Student: The patch this binder sits on includes a tryptophan, a large, flat, mostly greasy side chain that seems an obvious thing to cover. What is the protein, and what are we starting from?

Tutor: The target is a carbohydrate binding domain-containing protein from Hymenobacter, and the binder is a two-helix minibinder with a short loop leading into its first helix. All structures and binding outcomes discussed here are computed, not measured at the bench, so whether any design really binds is unknown.

Target sequence: MKNLLLPLAAVATLCLAGCGGKTEKDPNTLVETDFETLAGWIPEPQSGTLTTEKAHSGRYAIKVDGNHDYSLTYKVPMGELHDTRVKKIKVSAWTFVSAADAQAALVAAVGNPADPNKPLLWDATDLNHSHTPGKWVEINKVLTVPATASPASTLGVYMWRTGGTKPVYLDDLKVTIAE
Starting binder sequence: QESSYGPESESEQKLARGYRKLGKIKLEMIEAVLASGLSDEEKKEKKKEVIAFYEEMTEIIKEAYQ

Here is the predicted structure of the unmutated complex.
Amino acid sequence: MKNLLLPLAAVATLCLAGCGGKTEKDPNTLVETDFETLAGWIPEPQSGTLTTEKAHSGRYAIKVDGNHDYSLTYKVPMGELHDTRVKKIKVSAWTFVSAADAQAALVAAVGNPADPNKPLLWDATDLNHSHTPGKWVEINKVLTVPATASPASTLGVYMWRTGGTKPVYLDDLKVTIAE
Amino acid sequence: QESSYGPESESEQKLARGYRKLGKIKLEMIEAVLASGLSDEEKKEKKKEVIAFYEEMTEIIKEAYQ
């Protein structure tokens, strides 16, 4: 107990001193990360997928490649995102497909707290849609949040390599209220 | 407006508020680590500790409101 309270108090004090006077975010934005803070990310095992090889903004992005079938997963309880139920979300990110045969999907999943192995939603968007390899392309997808989701249901977002061995990068993940 | 959680809404609303506060604390802790004078390796280790603490607390909050 004491150890948990001491670190939290120290961090909170530092943040207040450094963050005082800051304007709050757009209330329609639920998630916005350039991976610099790692907010919402779970700890390793996929440490090699947080990379400085290429980034749309800042120094870091996430990737999949011939050695990494899955990227780090952004994962957060739905209740953290909003106080009330959100019916639809728009998931967007910038992607960079490094070669014409590099193939990956952006996966968005809504977890089931009663059974972690049976998600309430699992959606995959093919990222090889890019017009030309070698440039950043913004993608987005509108998803319906299942009515069975609860505040404990997690929203998980990650990349899955579906073909090739050359990297696919993703940066600047954003989730907004769509409805 | 049909945005509220269902018949268990009072308990679910408290759970959502708990997750909102914990998420804010996690973000503030991560930002403090990034702004610190720690080495890159120390920052990596501290971020891992913050995330592990966050995950433990989310399980505690979930269990408390079941």
């Amino acid at each position: 107990m004491k150890n948990l309270l001491l670190p939290l108090a120290a961090v909170a004090t530092l943040c207040l001193a450094g963050c005082g006077g800051k304007t709050e975010k757009d209330p329609n934005t639920l998630v916005e990360t350039d991976f610099e803070t790692l907010a919402g990310w779970i700890p390793e095992p996929q440490s090699g997928t947080l990379t400085t090889e290429k980034a749309h903004s800042g120094r870091y992005a996430i990737k999949v490649d011939g050695n990494h079938d899955y990227s780090l997963t952004y994962k957060v309880p739905m209740g953290e995102l909003h106080d009330t139920r959100v019916k639809k979300i728009k998931v967007s990110a910038w992607t960079f497909v490094s070669a014409a045969d590099a193939q990956a999907a952006l996966v968005a999943a809504v977890g089931n707290p009663a059974d972690p192995n049976k998600p309430l939603l699992w959606d995959a968007t093919d990222l090889n849609h890019s017009h030309t390899p070698g440039k950043w392309v913004e993608i987005n997808k509108v998803l319906t949040v299942p009515a069975t989701a609860s505040p404990a249901s997690t929203l998980g977002v990650y990349m899955w390599r579906t073909g090739g061995t050359k990297p696919v990068y993703l940066d600047d993940l954003k989730v907004t209220i769509a409805e | 407006q049909e945005s509220s959680y269902g018949p268990e809404s009072e308990s679910e609303q408290k759970l959502a508020r708990g997750y909102r506060k914990l998420g804010k604390i996690k973000l503030e802790m991560i930002e403090a680590v990034l702004a610190s004078g720690l080495s890159d390796e120390e920052k990596k280790e501290k971020k891992k500790e913050v995330i592990a603490f966050y995950e433990e607390m989310t399980e505690i909050i979930k269990e408390a409101y079941q």

That tryptophan is the target's Trp41. In the starting model, the binder's Ile51, on helix 2, packs against it. Helix 1 lies along the target's Gly79, Glu80, Pro151 and Ala152.

Student: Start with helix 1, then. What if Tyr19Asn and Lys26Met are made together?

Tutor: Tyr19 packs on the target's Pro77, Gly79, Glu80, Pro151 and Ala152, while Lys26 forms a salt bridge with Glu80. The pair is disfavored by the calculation, so the starting design remains the current lead. The variant's placement is too uncertain to read new contacts. One likely factor is that uncharged Met26 cannot pair with Glu80, though the two mutations are not separated.

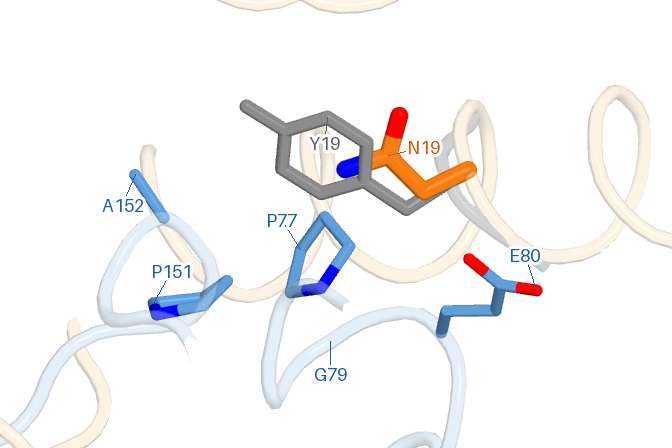
Tyr19Asn, with the new side chain orange, the old one gray and the target's Pro77, Gly79, Glu80, Pro151 and Ala152 blue. Throughout, dashed lines are the polar contacts of just the one model drawn; the text goes by what most predictions agree on, which may be fewer bonds.

Student: Suppose position 26 keeps its charge: Lys26Arg, with Leu34Lys near the end of helix 1 and Ile51Met on helix 2?

Tutor: Here Lys26 bridges to Glu80, Leu34 only grazes the target's Thr37, and Ile51 packs on Trp41. Predicted binding is essentially unchanged, and the lead stays put. Arg26 keeps the salt bridge and Met51 still covers Trp41, while Lys34 finds no lasting contact. The swaps probably balance out because charge is kept at 26 and a hydrophobic chain at 51.

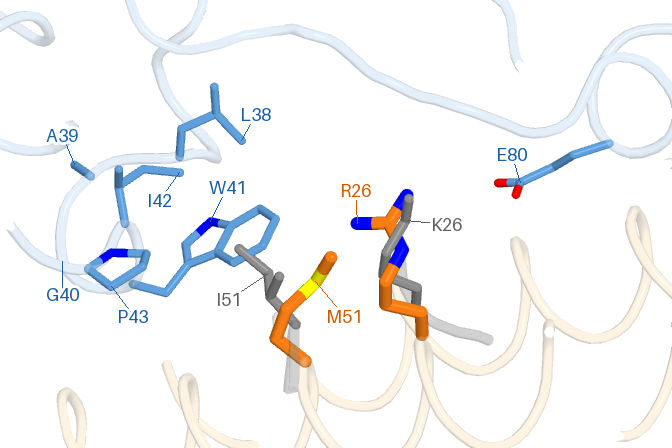
Lys26Arg and Ile51Met, drawn with target residues including Trp41 and Glu80.

Student: Back to Tyr19, with a gentler change: Tyr19Phe, alongside Arg17Asn on the same helix and Phe53Val on helix 2?

Tutor: Tyr19 has the packing described before, Arg17 has no steady contact, and Phe53 packs on the target's Leu8. This variant scores below the current lead, which is retained. Its pose is not confident either. Phe19 keeps the aromatic ring, so ring loss cannot be the explanation, and the contacts don't show which mutation is responsible.

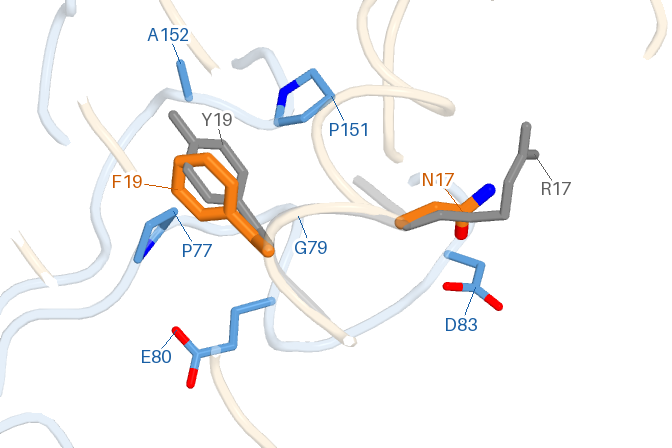
Tyr19Phe and Arg17Asn over the earlier pose, near the target's Pro77, Glu80, Asp83 and Pro151.

Student: And Leu27Ala with Leu34Phe on helix 1, plus Glu55Pro on helix 2?

Tutor: Only Leu34 comes near the target, lightly touching Thr37; Leu27 and Glu55 have no steady contact. The calculation gives a predicted loss, and the lead is kept. No reliable new contacts can be described. Proline fits poorly inside a helix, so Glu55Pro may disturb helix 2, but the variant does not isolate it.

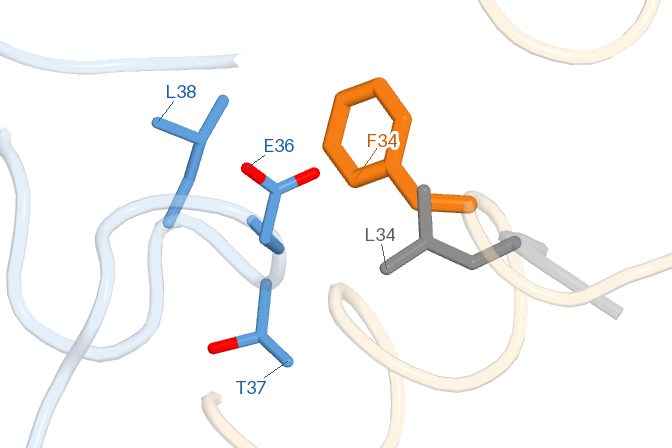
Leu34Phe over the earlier pose, beside the target's Glu36, Thr37 and Leu38.

Student: Now the loop before helix 1. What about Glu8Tyr, combined with Ile51Glu on helix 2?

Tutor: Glu8 has no steady contact, whereas Ile51 packs on Trp41. Predicted binding is greatly improved, and this variant becomes the current lead. Tyr8 now packs on the target's Asp83, Thr84, Arg85 and Pro151. The binder shifts: Tyr5 gains contacts with Lys87 and Pro146 and a hydrogen bond to the backbone of Val145, while the salt bridges from Arg20 to Asp83 and Lys26 to Glu80 are lost. Glu51 touches nothing steadily. The new aromatic surface at 8 plausibly helps, but the gain belongs to the pair.

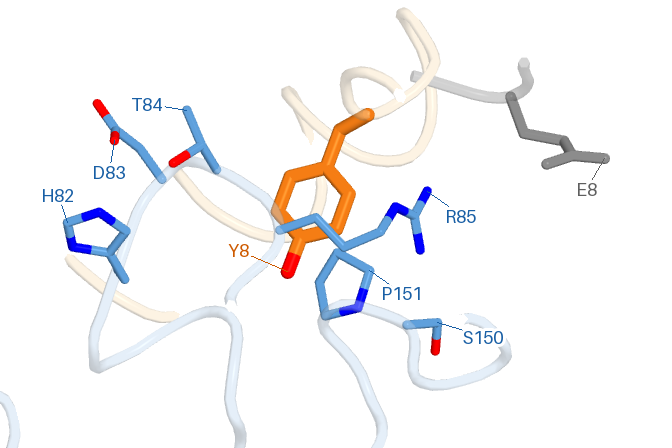
Glu8Tyr in the new pose, with the target's His82, Asp83, Thr84, Arg85, Ser150 and Pro151.

Student: In this lead, what do Glu12Val on helix 1 and Lys44Arg on helix 2 do?

Tutor: Glu12 forms a salt bridge with the target's Arg85 and packs on Pro151; Lys44 packs on Trp41. Together the mutations bring a large predicted loss, so the lead does not change. The new pose is uncertain. Valine carries no charge to pair with Arg85, a likely contributor, though Lys44Arg travels with it.

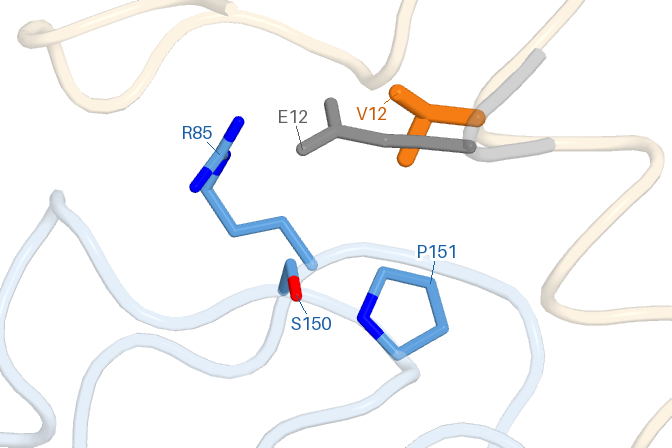
Glu12Val, with the target's Arg85, Ser150 and Pro151.

Student: Could a small residue be enlarged instead? Take Ala16Tyr on helix 1, with Lys46Trp on helix 2.

Tutor: Ala16 packs on Gly79 and Pro151, and Lys46 has no steady contact. Despite the added bulk, the variant is disfavored and the lead stands. Tyr16 touches more of the target, reaching Pro77, Glu80 and Ala152 as well, but the pose moves, Glu12 loses its bridge to Arg85 and Leu15 leaves Pro151. Tyrosine is probably too large here to keep its neighbors in place; Trp46 still makes no steady contact.

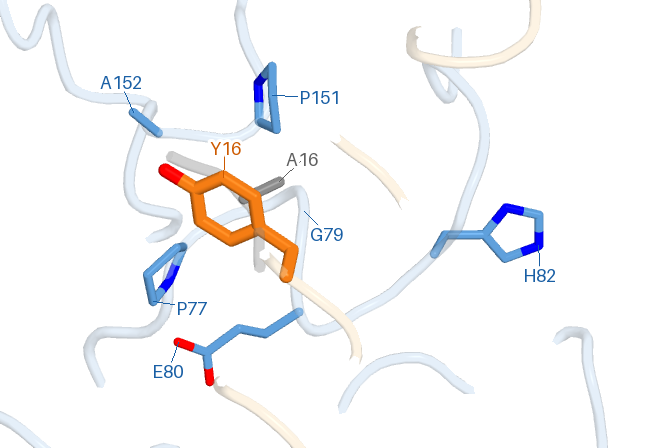
Ala16Tyr, with target residues including Pro77, Gly79, Glu80, Pro151 and Ala152.

Student: What happens if Glu12Gly is made alone?

Tutor: That removes both the charge facing Arg85 and most of the side chain resting on Pro151. Predicted binding is reduced, and the lead carries on. Gly12 only brushes Pro151. Arg20 regains its salt bridge with Asp83, yet that does not make up the difference. With a single mutation, the loss can be assigned to position 12, and the missing Arg85 bridge is a reasonable explanation.

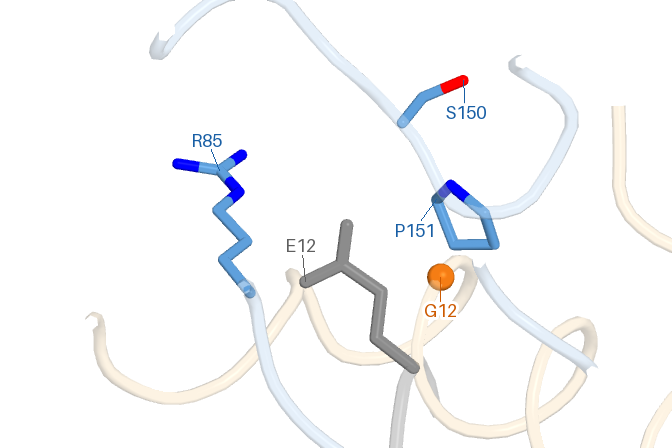
Glu12Gly, with the target's Arg85, Ser150 and Pro151.

Student: Next, Leu34Glu at the far end of helix 1 and Phe53Trp on helix 2?

Tutor: In this lead Leu34 barely meets Trp41, and Phe53 has no steady contact. The variant scores level with the lead, so nothing is carried forward. Neither new side chain settles on the target, while Tyr5 loses its packing on Arg85 and Arg20 its packing on Asp83. Both mutated positions touch so little that a small effect is unsurprising.

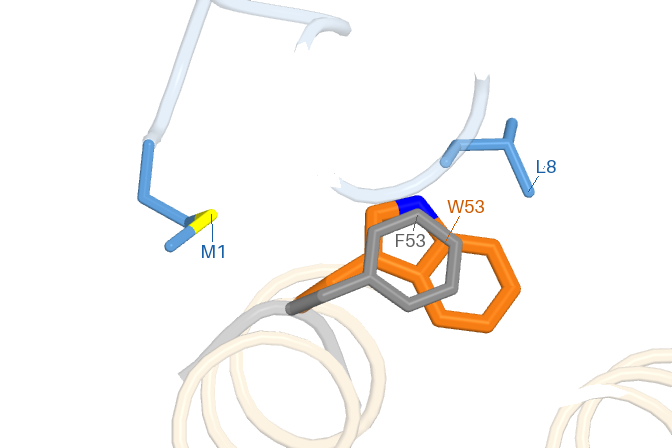
Phe53Trp, with the target's Met1 and Leu8.

Student: Does Tyr8 need its ring? Try Tyr8Val, with Lys46Tyr on helix 2.

Tutor: Tyr8 packs on Asp83, Thr84, Arg85 and Pro151; Lys46 has no steady contact. The result is a large predicted loss, and the lead is unaltered. The pose is not trustworthy enough to list contacts. Valine is much smaller and has no ring, so it probably cannot cover the same surface, although Lys46Tyr may contribute.

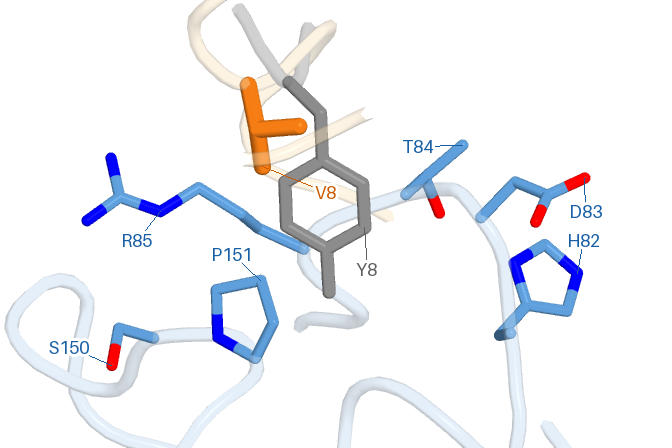
Tyr8Val, with target residues including Asp83, Thr84, Arg85 and Pro151.

Student: And the other loop tyrosine: Tyr5Asp, with Lys47Ile on helix 2?

Tutor: Tyr5 packs on Arg85, Val86, Lys87, Pro146 and Ala147, and its side chain hydrogen-bonds to the backbone of Val145. Lys47 packs on Trp41. The calculation disfavors the pair, leaving the lead in place. Asp5 keeps only Lys87, while Ile47 still packs on Trp41. The smaller Asp5 likely gives up too much contact, but the trial does not separate the mutations.

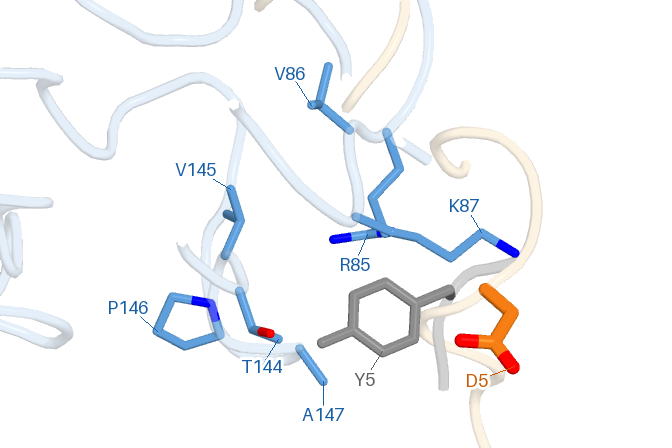
Tyr5Asp, with the target's Arg85, Val86, Lys87, Val145, Pro146 and Ala147 among those drawn.

Student: What about Ala16Pro and Ala32Leu, both on helix 1?

Tutor: Ala16 sits on Gly79 and Pro151; Ala32 has no steady contact in this lead. The variant falls far below the lead, which is kept, and its placement is uncertain. Proline within a helix is a likely culprit, though Ala32Leu has not been tested apart from it.

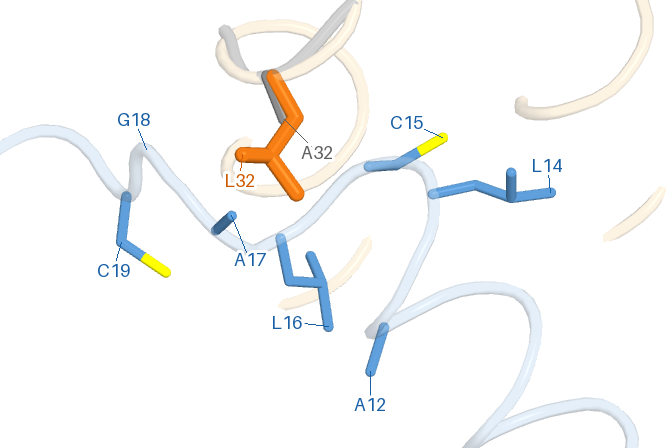
Ala32Leu over the earlier pose, near target residues including Leu14, Cys15 and Cys19.

Student: Position 8 again, by itself: Tyr8Arg?

Tutor: The tyrosine's packing on Asp83, Thr84, Arg85 and Pro151 is what is at stake. Predicted binding is reduced, so Tyr8 stays. Arg8 does hydrogen-bond to the backbone of His82, Asp83 and Thr84, and packs on Thr84 and Pro151. Elsewhere, Tyr5 loses Pro146 and Lys47 loses Trp41. The new polar contacts apparently don't replace what the aromatic ring provides.

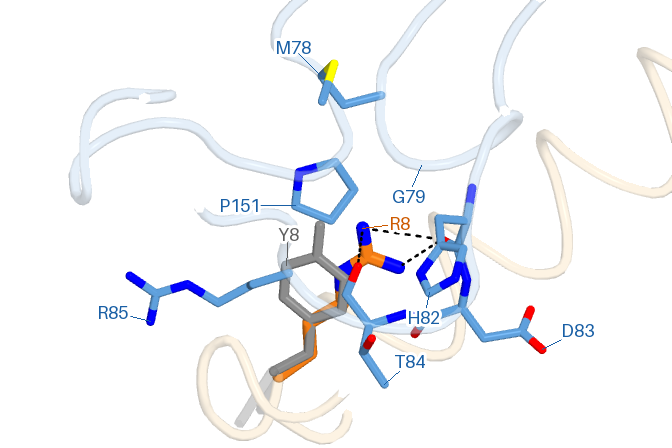
Tyr8Arg, with target residues including His82, Asp83, Thr84 and Pro151.

Student: Would a negative charge do there? Tyr8Asp, with Lys24Arg on helix 1 and Lys47Gly on helix 2.

Tutor: Besides Tyr8's contacts, this affects Lys47, which packs on Trp41, and Lys24, which lies near the target's like-charged Lys22. The outcome is a large predicted loss, with no change of lead. No dependable contacts emerge. Asp8 is small and would face Asp83, another negative charge, which may hurt; the other two mutations cloud the picture.

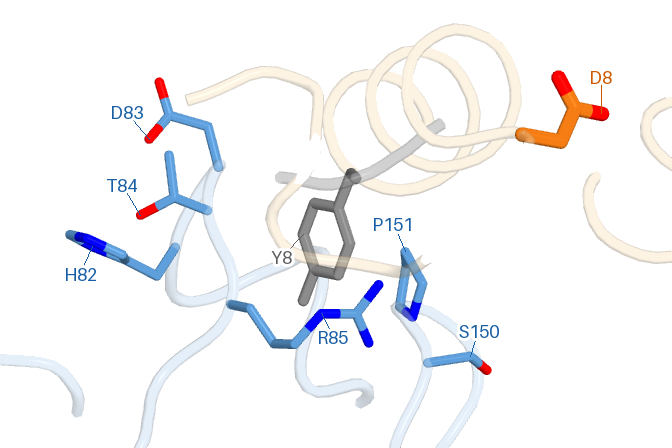
Tyr8Asp over the earlier pose, with target residues including Asp83, Thr84, Arg85 and Pro151.

Student: Then a subtle one on helix 1: Leu15Met alone?

Tutor: Leu15 packs on Pro151. The mutation is favored by the calculation, and the variant becomes the current lead. Met15 keeps Pro151 and adds Ala152, while Arg20 loses its packing on Asp83. Methionine's longer, flexible hydrophobic chain probably accounts for the wider contact.

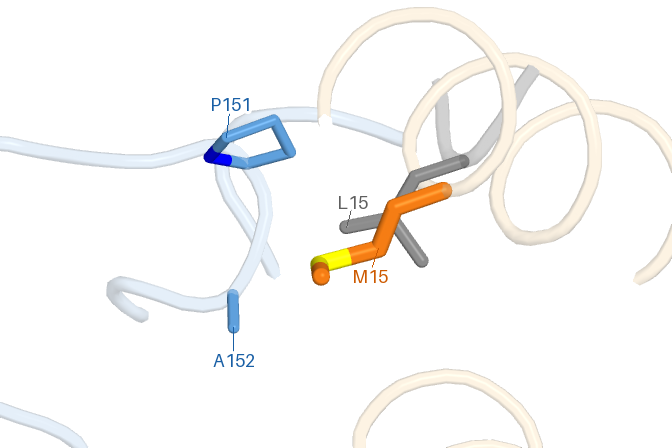
Leu15Met, with the target's Pro151 and Ala152.

Student: On that lead, can helix 2 do more at Trp41, with Lys47Trp and Glu55Leu?

Tutor: Lys47 packs on Trp41 and its side chain hydrogen-bonds to the backbone of Ala39; Glu55 has no steady contact. Predicted binding is about the same, so neither mutation is kept. Trp47 packs on Leu38 and Trp41, and Leu55 remains without contact. A polar contact seems to have been traded for a hydrophobic one, with no net benefit.

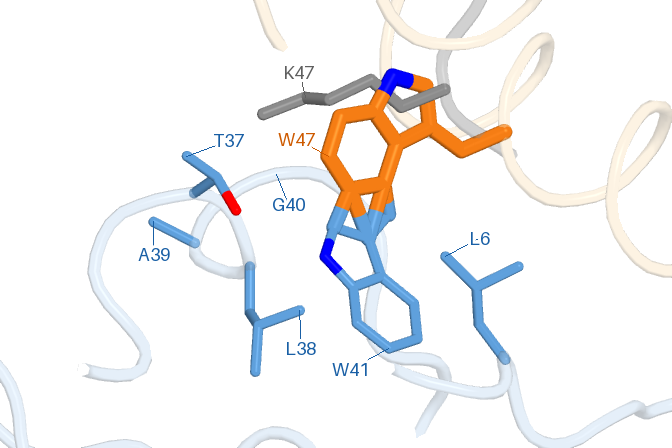
Lys47Trp, with target residues including Leu38, Ala39 and Trp41.

Student: Lastly for helix 1's middle: Lys26Arg, Leu27Asn and Glu28Ala together?

Tutor: None of the three old residues has a steady contact in this lead. The variant scores above it and takes its place. Arg26 packs on Ala39 and forms a salt bridge with Glu80, Ala28 packs on Cys15, and Asn27 just grazes Ala39. The opposite charges of Arg26 and Glu80 offer a plausible reason, but the gain is shared by all three mutations.

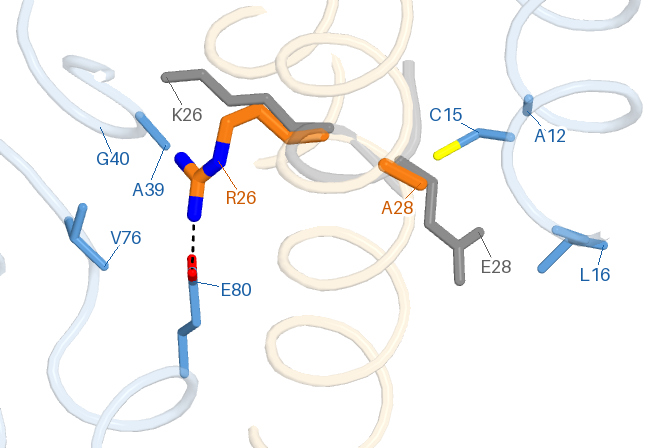
Lys26Arg and Glu28Ala, with target residues including Cys15, Ala39 and Glu80.

Student: Which design comes out on top overall?

Tutor: This latest lead does, with a large predicted gain over the start. It carries Glu8Tyr, Leu15Met, Lys26Arg, Leu27Asn, Glu28Ala and Ile51Glu.

Final binder sequence: QESSYGPYSESEQKMARGYRKLGKIRNAMIEAVLASGLSDEEKKEKKKEVEAFYEEMTEIIKEAYQ

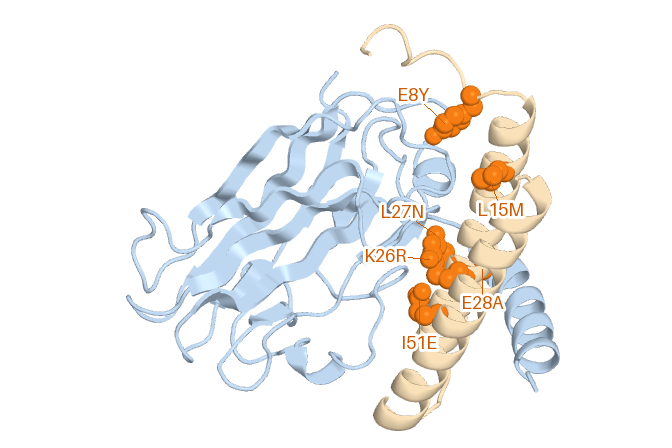
The whole final complex, with the target pale blue, the binder pale orange and the side chains changed from the start shown as orange spheres.

Student: So what does this target want from a binder?

Tutor: The predictions favor an aromatic loop. Tyr8 covers Asp83 through Arg85 and Pro151, and arginine alone is worse there; valine and aspartate also lose, in combinations. Tyr5 reaches Val86 through Ala147, and its replacement by aspartate loses alongside another mutation.

On helix 1, they favor a negative charge at 12 to meet Arg85, a flexible hydrophobic chain at 15 over Pro151 and Ala152, and a small residue at 16. Tyr19 is best left alone, although neither test isolates it. A positive charge at 26 suits Glu80, and alanine at 28 fits beside Cys15, but their final gain is shared.

Trp41 matters less than it first appears: several side chains at 47 can pack on it without a predicted gain. Glu51 arrives with Tyr8, so its own value is unproven; in the final model it hydrogen-bonds to the backbone of Gly40. Position 34 tolerates charge in two mixed variants with little change.

What to avoid is losing the charge at 12, crowding position 16, or giving up the ring at 8. Proline inside either helix is also a poor bet, though both tests of it included other mutations.